The target is a PD-(D/E)XK nuclease family protein from an unclassified Dietzia.

Target sequence: ALGLGGGFGGTRTPEAVEEMVAVARTALTSEPVRRAAARPHWAELPVAGTLATADGTPVAVDGVVDLVVDEPDGSLSVIDYKTDVAVTSGTVDEYLIQLCAYAELLATTTGRTVSRVELVFCRGNRATVIGRDLS

Starting nanobody, numbered sequentially along the chain: QVQLQESGGGLVQPGGSLRLSCAASGSSISGYVLGWYRQDPGKGRELVALIMLTDMKIYAGSVKGRFTISRDNAKNTVYLEMSSLKPEDTAVYYCNARLFLSPRSPENFWGQGTQVTVSS

Co-folded model of the target and the binder:
Amino acid sequence: ALGLGGGFGGTRTPEAVEEMVAVARTALTSEPVRRAAARPHWAELPVAGTLATADGTPVAVDGVVDLVVDEPDGSLSVIDYKTDVAVTSGTVDEYLIQLCAYAELLATTTGRTVSRVELVFCRGNRATVIGRDLS
Amino acid sequence: QVQLQESGGGLVQPGGSLRLSCAASGSSISGYVLGWYRQDPGKGRELVALIMLTDMKIYAGSVKGRFTISRDNAKNTVYLEMSSLKPEDTAVYYCNARLFLSPRSPENFWGQGTQVTVSS
């Protein structure tokens, strides 16, 4: 749903709902999302397809990009929220690689350059933004 | 299991260049996301560059424009070309291979590291 839906295996308490609302507010007020709100953008954009490896073996990719932004230079940028994970170098790399795969599919299907990816890690009222330019 | 061995590190003057190599054995690198990381004393490893299964490349902001990652699948080797080196680039550099899009847990392989020292 709103980027908060991953992995709910238990009951939803009032405290859990309050935390979800706080995290959503944190994501919506983060710098990348505020920048996106001022631009043409797409939310919850499905991407699916295959990426050809260097030896020709296809790898299937299927997912939903939280936010795609139409940048002034004609490129696209991609923003993804993470709400329930620790910010460690290992987890950042895993999500960065996944987001870059989504960006590559988006570029292939739209014919447009995706110039940047950003991860927004939201915990309570704090956001940590990790961005990378693509080439 | 892929095994990784870095080489090419050393002592270099500021403004100089080095080429790091990471030779892989045990498996082909063609199915992996490959990267270079570095570690300053007393700090965690930071990403320097990634190369995806395609040719898409990602660089840390501090090295963009100065470093180039590449791979040669026929030689089973990944490279980091470093130019315009600064004292801040001094670190142990590690090669990394990750199995792309593992749904549960990516298999994650590291070399033993090669020291790069930039000083006059």

Every structure here is a model, and every verdict on binding is computed from it rather than measured.

The first round makes the mutation K57R in the binder's CDR2, where Lys57 hydrogen bonds through its backbone to the target's last residue, Ser135. Predicted affinity is essentially unchanged, and the starting design remains the baseline. Arg57 keeps the bond between the two backbones, though the additional bond to Ser135 lapses. The swap probably matters little because it preserves the charge and the contact runs through the main chain.

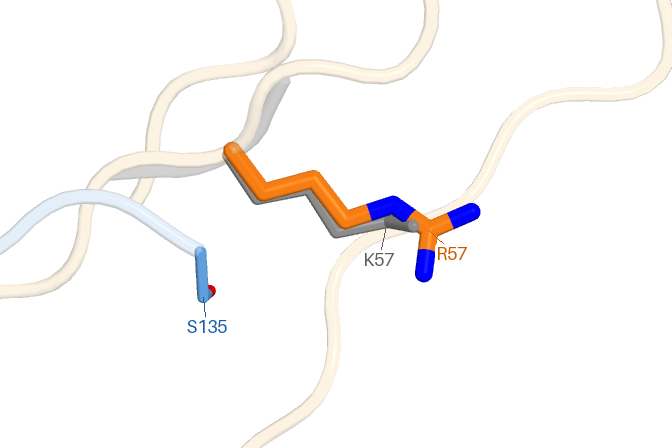
K57R beside target Ser135, with the old side chain in gray, the new one in orange and the target in blue. The close-ups each come from a single predicted structure, whose polar contacts are dashed; the text goes by what most predictions agree on, which may be fewer bonds.

Round 2 combines M56D with K57R. Binder Met56 lies against target Cys100, Glu104 and Leu134, next to the link between Lys57 and Ser135. The pair is expected to reduce affinity sharply and is discarded. The complex cannot be modeled reliably, so no new contacts can be described. Since K57R alone is neutral, suspicion falls on the aspartate, which would put a negative charge near Glu104.

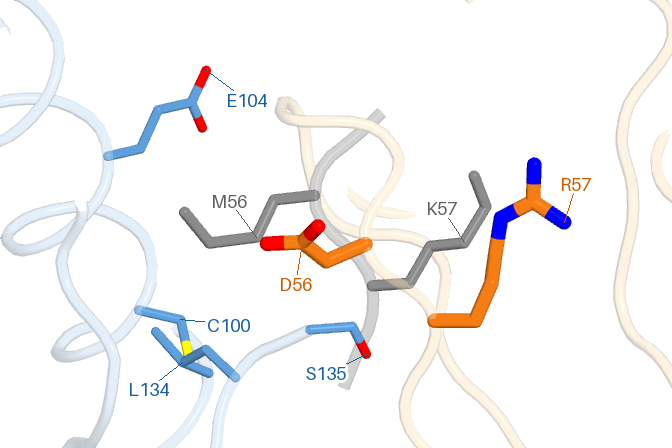
M56D and K57R with target Cys100, Glu104, Leu134 and Ser135.

Round 3 tries L53F in CDR2. Binder Leu53 rests on Thr53 and Val59 in the target's strands, and its backbone bonds to that of target Ala54. Predicted affinity rises greatly, and L53F enters the baseline. Phe53 retains these contacts and also reaches target Leu51, suggesting that the larger ring covers this mostly nonpolar patch more fully.

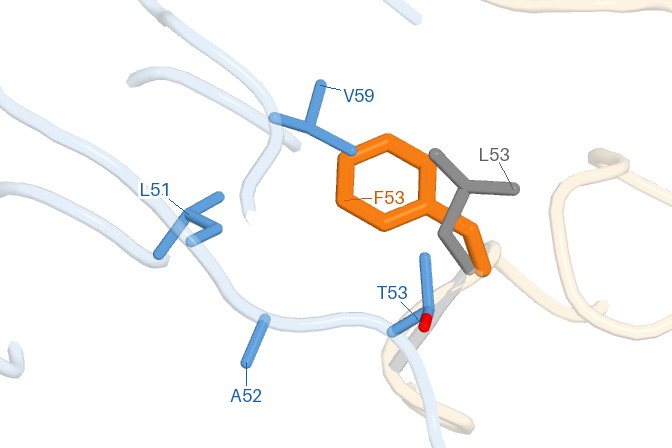
L53F with target Leu51, Ala52, Thr53 and Val59.

In round 4, L50Y alters a CDR2 leucine that touches Ile97 on the target's helix. The mutation is predicted to be harmful and is dropped. Tyr50 still meets Ile97, but binder Lys57 loses its hydrogen bonds to Ser135. The bulkier ring may nudge the far end of CDR2 out of position.

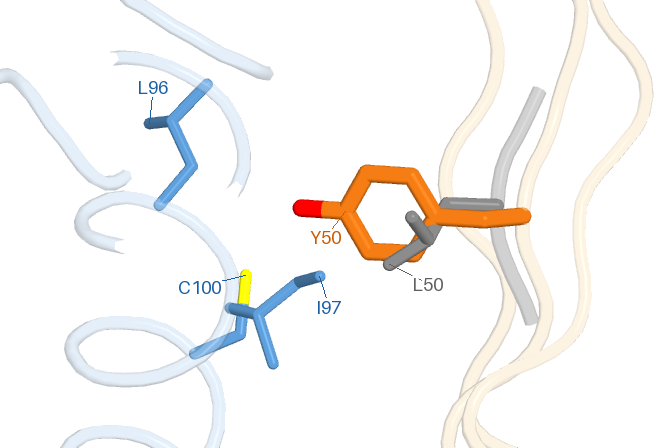
L50Y near target Leu96, Ile97 and Cys100.

Round 5 tests F53T, replacing the ring that spans target Leu51, Thr53 and Val59. The predicted effect is strongly negative, so Phe53 stays. The threonine keeps the backbone bond to Ala54 and the contact with target Thr53 but misses Leu51 and Val59, while binder Met52 parts from target Ala101. It appears too short to cover the patch.

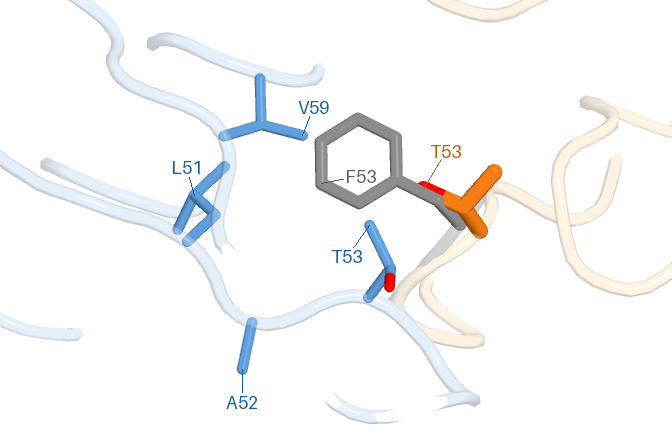
F53T beside target Leu51, Ala52, Thr53 and Val59.

Round 6 exchanges the same ring on the same patch for serine, F53S. Predicted affinity falls steeply, and the baseline holds. Ser53 makes no lasting contact with the target, and Met52 again loses Ala101. Together, the two small polar replacements suggest that this position needs nonpolar bulk.

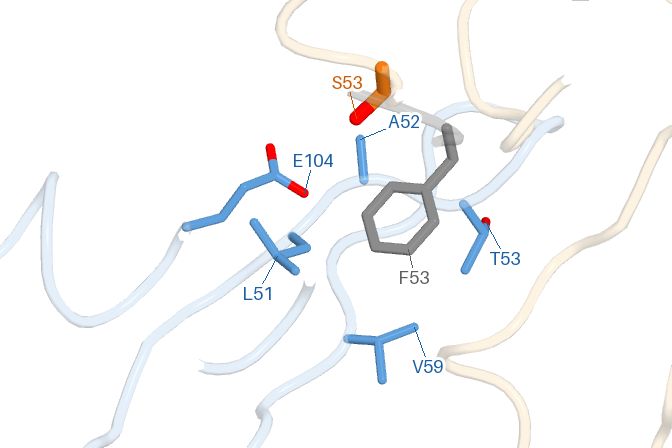
F53S with target Leu51, Ala52, Thr53, Val59 and Glu104.

Round 7 introduces D55N at binder Asp55, a CDR2 residue that only grazes target Ala54. The mutation is predicted to be harmless but brings no gain, and it is not kept. Asn55 has no stable partner on the target, so the charge here seems to contribute little.

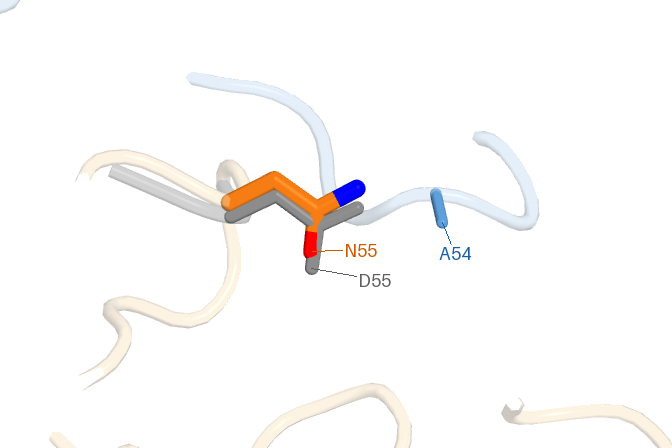
D55N next to target Ala54.

Round 8 makes two CDR1 mutations, S30L and V33I. Binder Ser30 touches and hydrogen bonds to target Asp55, while Val33 sits against target Ile97. Together they are expected to reduce affinity, and neither is retained. Leu30 touches the aspartate without bonding to it, and Ile33 only brushes Ile97. The backbones of binder Phe53 and Thr54 gain bonds to target Glu104, but binder Tyr37 loses target Asp93 and Met52 loses Ile97. The missing hydroxyl or the added bulk could be responsible, and this round cannot separate them.

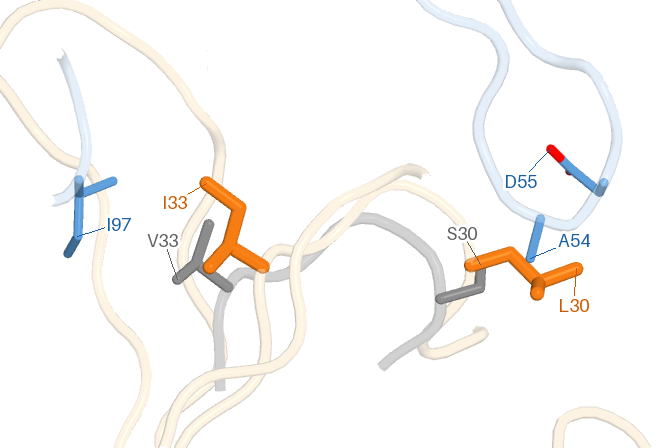
S30L and V33I with target Ala54, Asp55 and Ile97.

Round 9 moves to CDR3 with R98V. Binder Arg98 forms a salt bridge with target Asp93 in the starting model, but in the current baseline it leans on Ile97. Predicted affinity falls, and the arginine stays. Val98 also touches Ile97, so the contacts do not explain the decline.

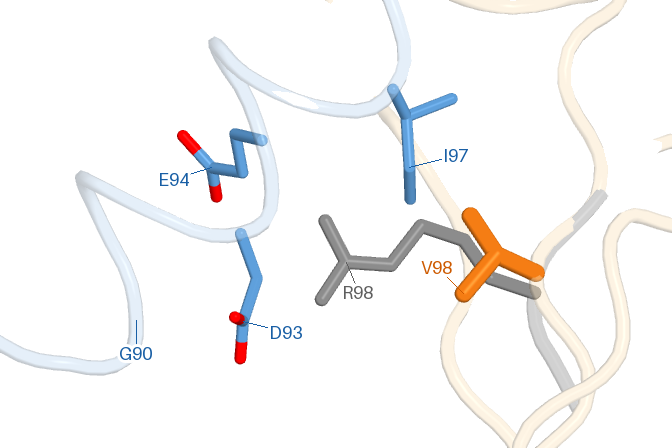
R98V near target Gly90, Asp93, Glu94 and Ile97.

In round 10, F100A replaces a CDR3 ring that nestles among target Val59, Ile97 and Ala101. The predicted effect is negative, leaving the baseline as it is. Ala100 finds no persistent contact, and binder Lys57 loses a bond to Ser135. The phenylalanine probably fills space between the target's strand and helix that a methyl group cannot.

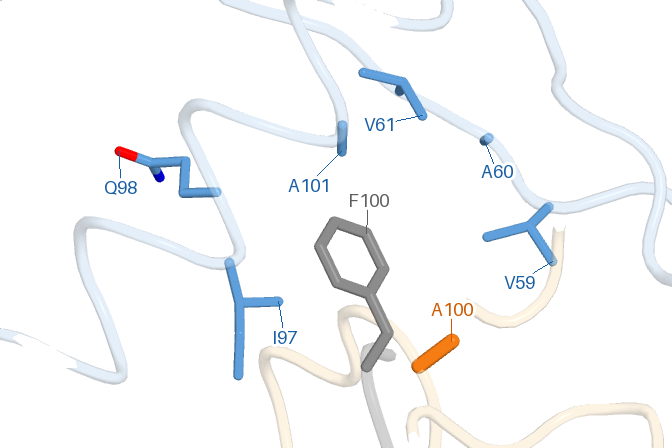
F100A with target Val59, Ala60, Val61, Ile97, Gln98 and Ala101.

Round 11 applies M56G to the methionine that contacts target Cys100, Glu104 and Leu134. This is predicted to be harmful and is set aside. Gly56 barely reaches Glu104, and the bond between the Lys57 and Ser135 backbones disappears. Lost side-chain packing is a likely cause, perhaps compounded by a more flexible loop.

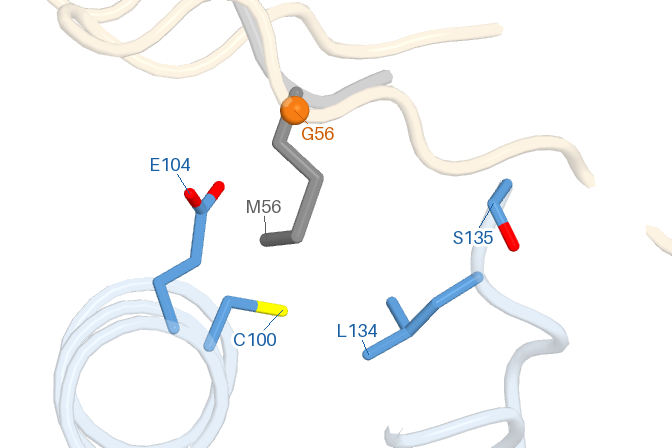
M56G beside target Cys100, Glu104, Leu134 and Ser135.

Round 12 puts glutamate at that site between Cys100, Glu104 and Leu134, with M56E. Predicted affinity falls, so Met56 remains. Glu56 hydrogen bonds to target Ser135 and touches Glu104, but this brings like charges together. The Cys100 and Leu134 contacts vanish, as does the backbone pairing of Lys57 with Ser135. The aspartate, glycine and glutamate results all fit a preference for a long, uncharged side chain.

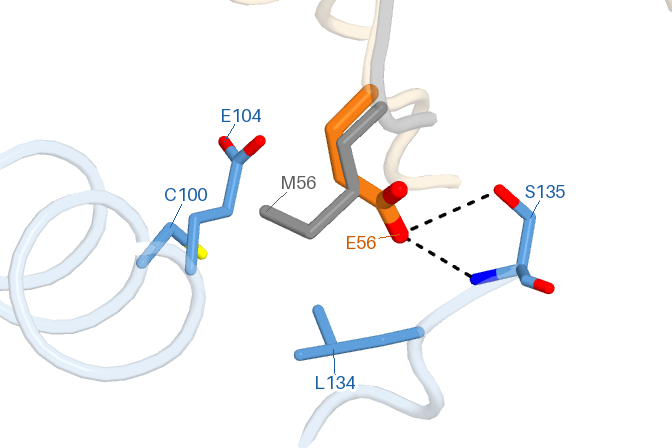
M56E with target Cys100, Glu104, Leu134 and Ser135.

Round 13 tests I58L in CDR2, where binder Ile58 meets target Cys100 and Arg132. The mutation is expected to reduce affinity and is not adopted. Leu58 touches the same residues, although neighboring Lys57 loses a bond to Ser135. The contacts explain little, but moving the branch away from the beta carbon may alter the local backbone.

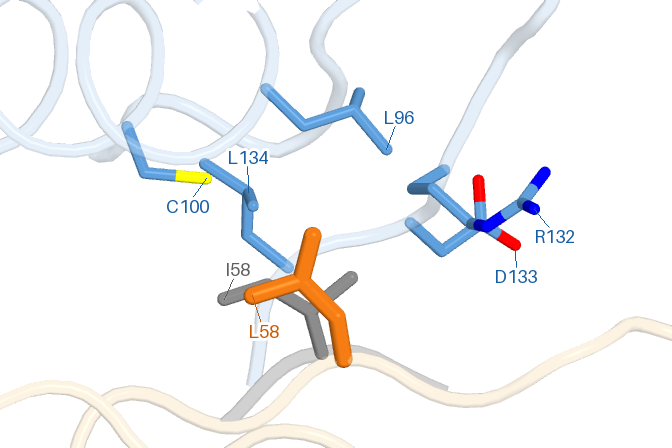
I58L among target Leu96, Cys100, Arg132, Asp133 and Leu134.

In round 14, R98D reverses the charge of the arginine lying against target Ile97. Predicted affinity falls a long way, and the baseline is unchanged. Asp98 scarcely reaches Ile97, and binder Phe100 loses target Val59. Weaker packing may contribute, as may repulsion from the target's nearby Asp93 and Glu94.

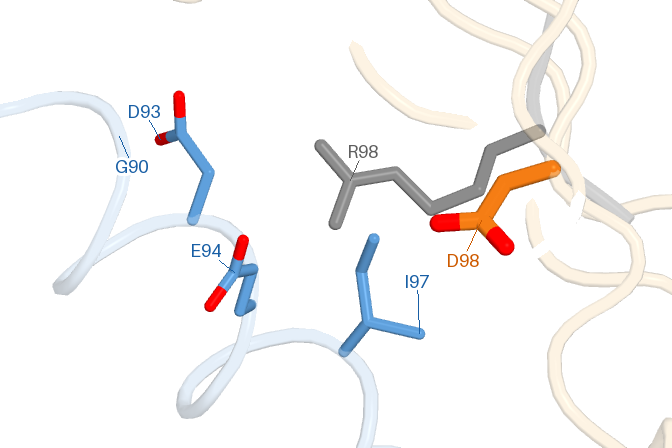
R98D with target Gly90, Asp93, Glu94 and Ile97.

Round 15 pairs T54R with D55Q. Binder Thr54 touches target Leu51 and Glu104 and hydrogen bonds to the latter, while binder Asp55 skims Ala54. The predicted effect is negative, and both are dropped. Arg54 lies against Glu104 without forming a salt bridge, and Gln55 only brushes Glu104 and Ser135. The binder backbone at 53, 54 and 56 now bonds to Glu104, while Phe53 loses its bond to Ala54 and Lys57 a bond to Ser135. Met56 trades target Cys100 for Ala103. The loop seems to shift, but neither mutation can be blamed alone.

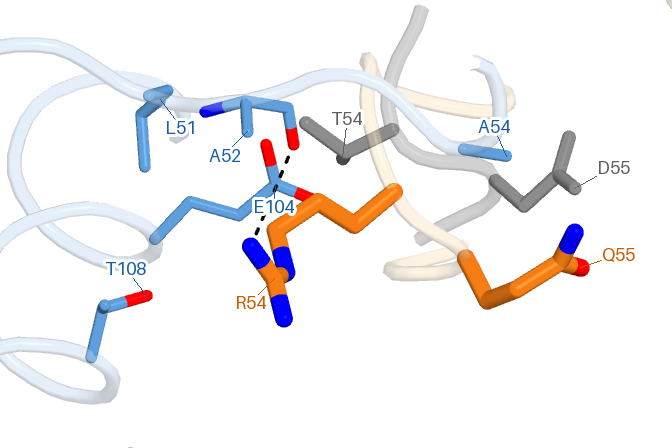
T54R and D55Q with target Leu51, Ala52, Ala54, Glu104 and Thr108.

Round 16 changes only the threonine that contacts Leu51 and Glu104, with T54L. This is expected to enhance affinity, and it joins L53F in the baseline. Leu54 and Met52 rest against target Glu104, which now bonds to the backbones of Phe53 and Leu54, and the binder's framework Leu47 reaches target Asp93. Phe53 gives up its bond to Ala54, Met56 leaves Cys100, and Lys57 loses a bond to Ser135. Much of this also happens in round 15, so the rearrangement alone cannot explain the gain. Leucine may simply suit the partly nonpolar surroundings better.

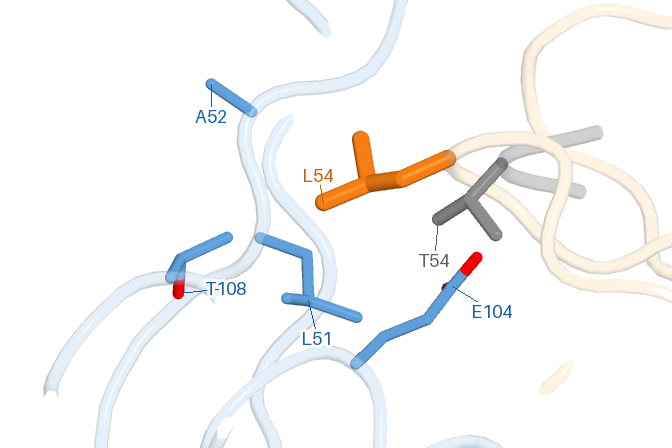
T54L beside target Leu51, Ala52, Glu104 and Thr108.

Round 17 combines I58V and R98E. In this baseline, binder Ile58 touches target Leu96, Cys100, Arg132 and Leu134, and Arg98 touches Ile97. The pair is predicted to be helpful, and both mutations are carried forward. Val58 keeps only Arg132, while Glu98 holds on to Ile97 but sits near the like charge of target Glu94. These contacts do not account for the improvement, and neither mutation is tested alone. Valine does preserve the beta branch that leucine lacks, and glutamate reaches farther than aspartate, which may distinguish this round from the earlier ones.

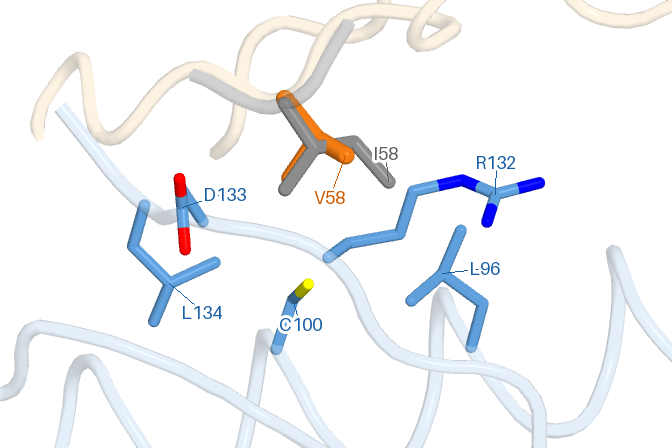
I58V with target Leu96, Cys100, Arg132, Asp133 and Leu134.

Round 18 restores the original leucine with F53L. Phe53 currently covers target Leu51, Thr53 and Val59 and bonds through its backbone to Glu104. Predicted affinity holds about level, and the baseline keeps phenylalanine. Leu53 makes all the same contacts, while binder Met52 regains Ile97 and Phe100 regains Val59. Leucine now reaches Leu51, as it does not in the starting design, which may be why the ring's earlier advantage fades.

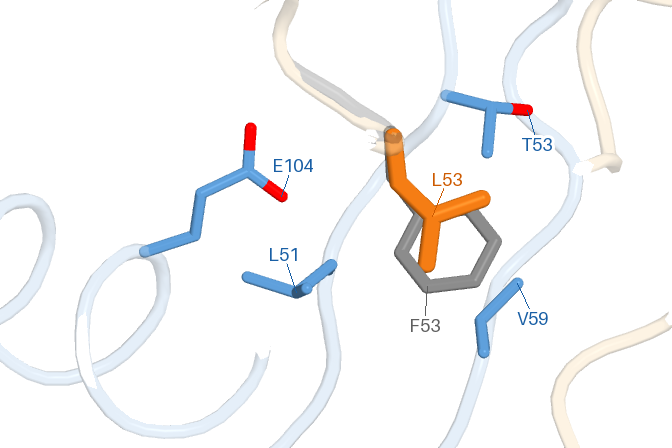
F53L with target Leu51, Thr53, Val59 and Glu104.

The best design overall comes from round 17 and carries L53F, T54L, I58V and R98E. Its interface is modeled with confidence, and its predicted affinity is far above that of the starting nanobody.

Final sequence: QVQLQESGGGLVQPGGSLRLSCAASGSSISGYVLGWYRQDPGKGRELVALIMFLDMKVYAGSVKGRFTISRDNAKNTVYLEMSSLKPEDTAVYYCNAELFLSPRSPENFWGQGTQVTVSS

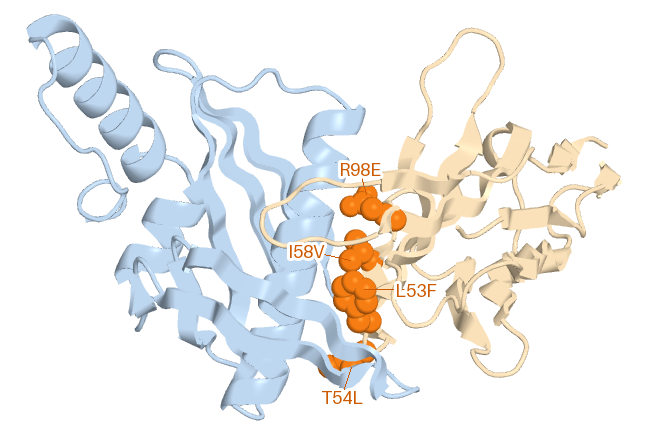
The final complex, with the target in pale blue, the binder in pale orange and the mutated side chains as orange spheres.

For this target, the predictions favor a binder whose CDR2 lays nonpolar side chains across the strand patch of Leu51, Thr53 and Val59 and the adjoining helix. Binder position 53 needs a large hydrophobic residue: phenylalanine, or leucine once the other final mutations are present. Leucine is favored at 54 and methionine at 56, with the loop's backbone hydrogen bonding to target Glu104 and Ser135. Around target Ile97, the models prefer leucine to tyrosine at binder position 50 and phenylalanine to alanine at 100. A beta-branched residue appears to suit 58, and a long side chain that reaches Ile97 appears to suit 98, although Val58 and Glu98 are supported only as a pair.

The predictions argue against small polar residues at binder position 53, glycine or acids at 56, leucine at 58, and valine or aspartate at 98. They also disfavor enlarging Ser30 and Val33 together, or pairing Arg54 with Gln55. Conservative changes at 55 and 57, where the binder relies little on its side chains, are expected to be tolerated.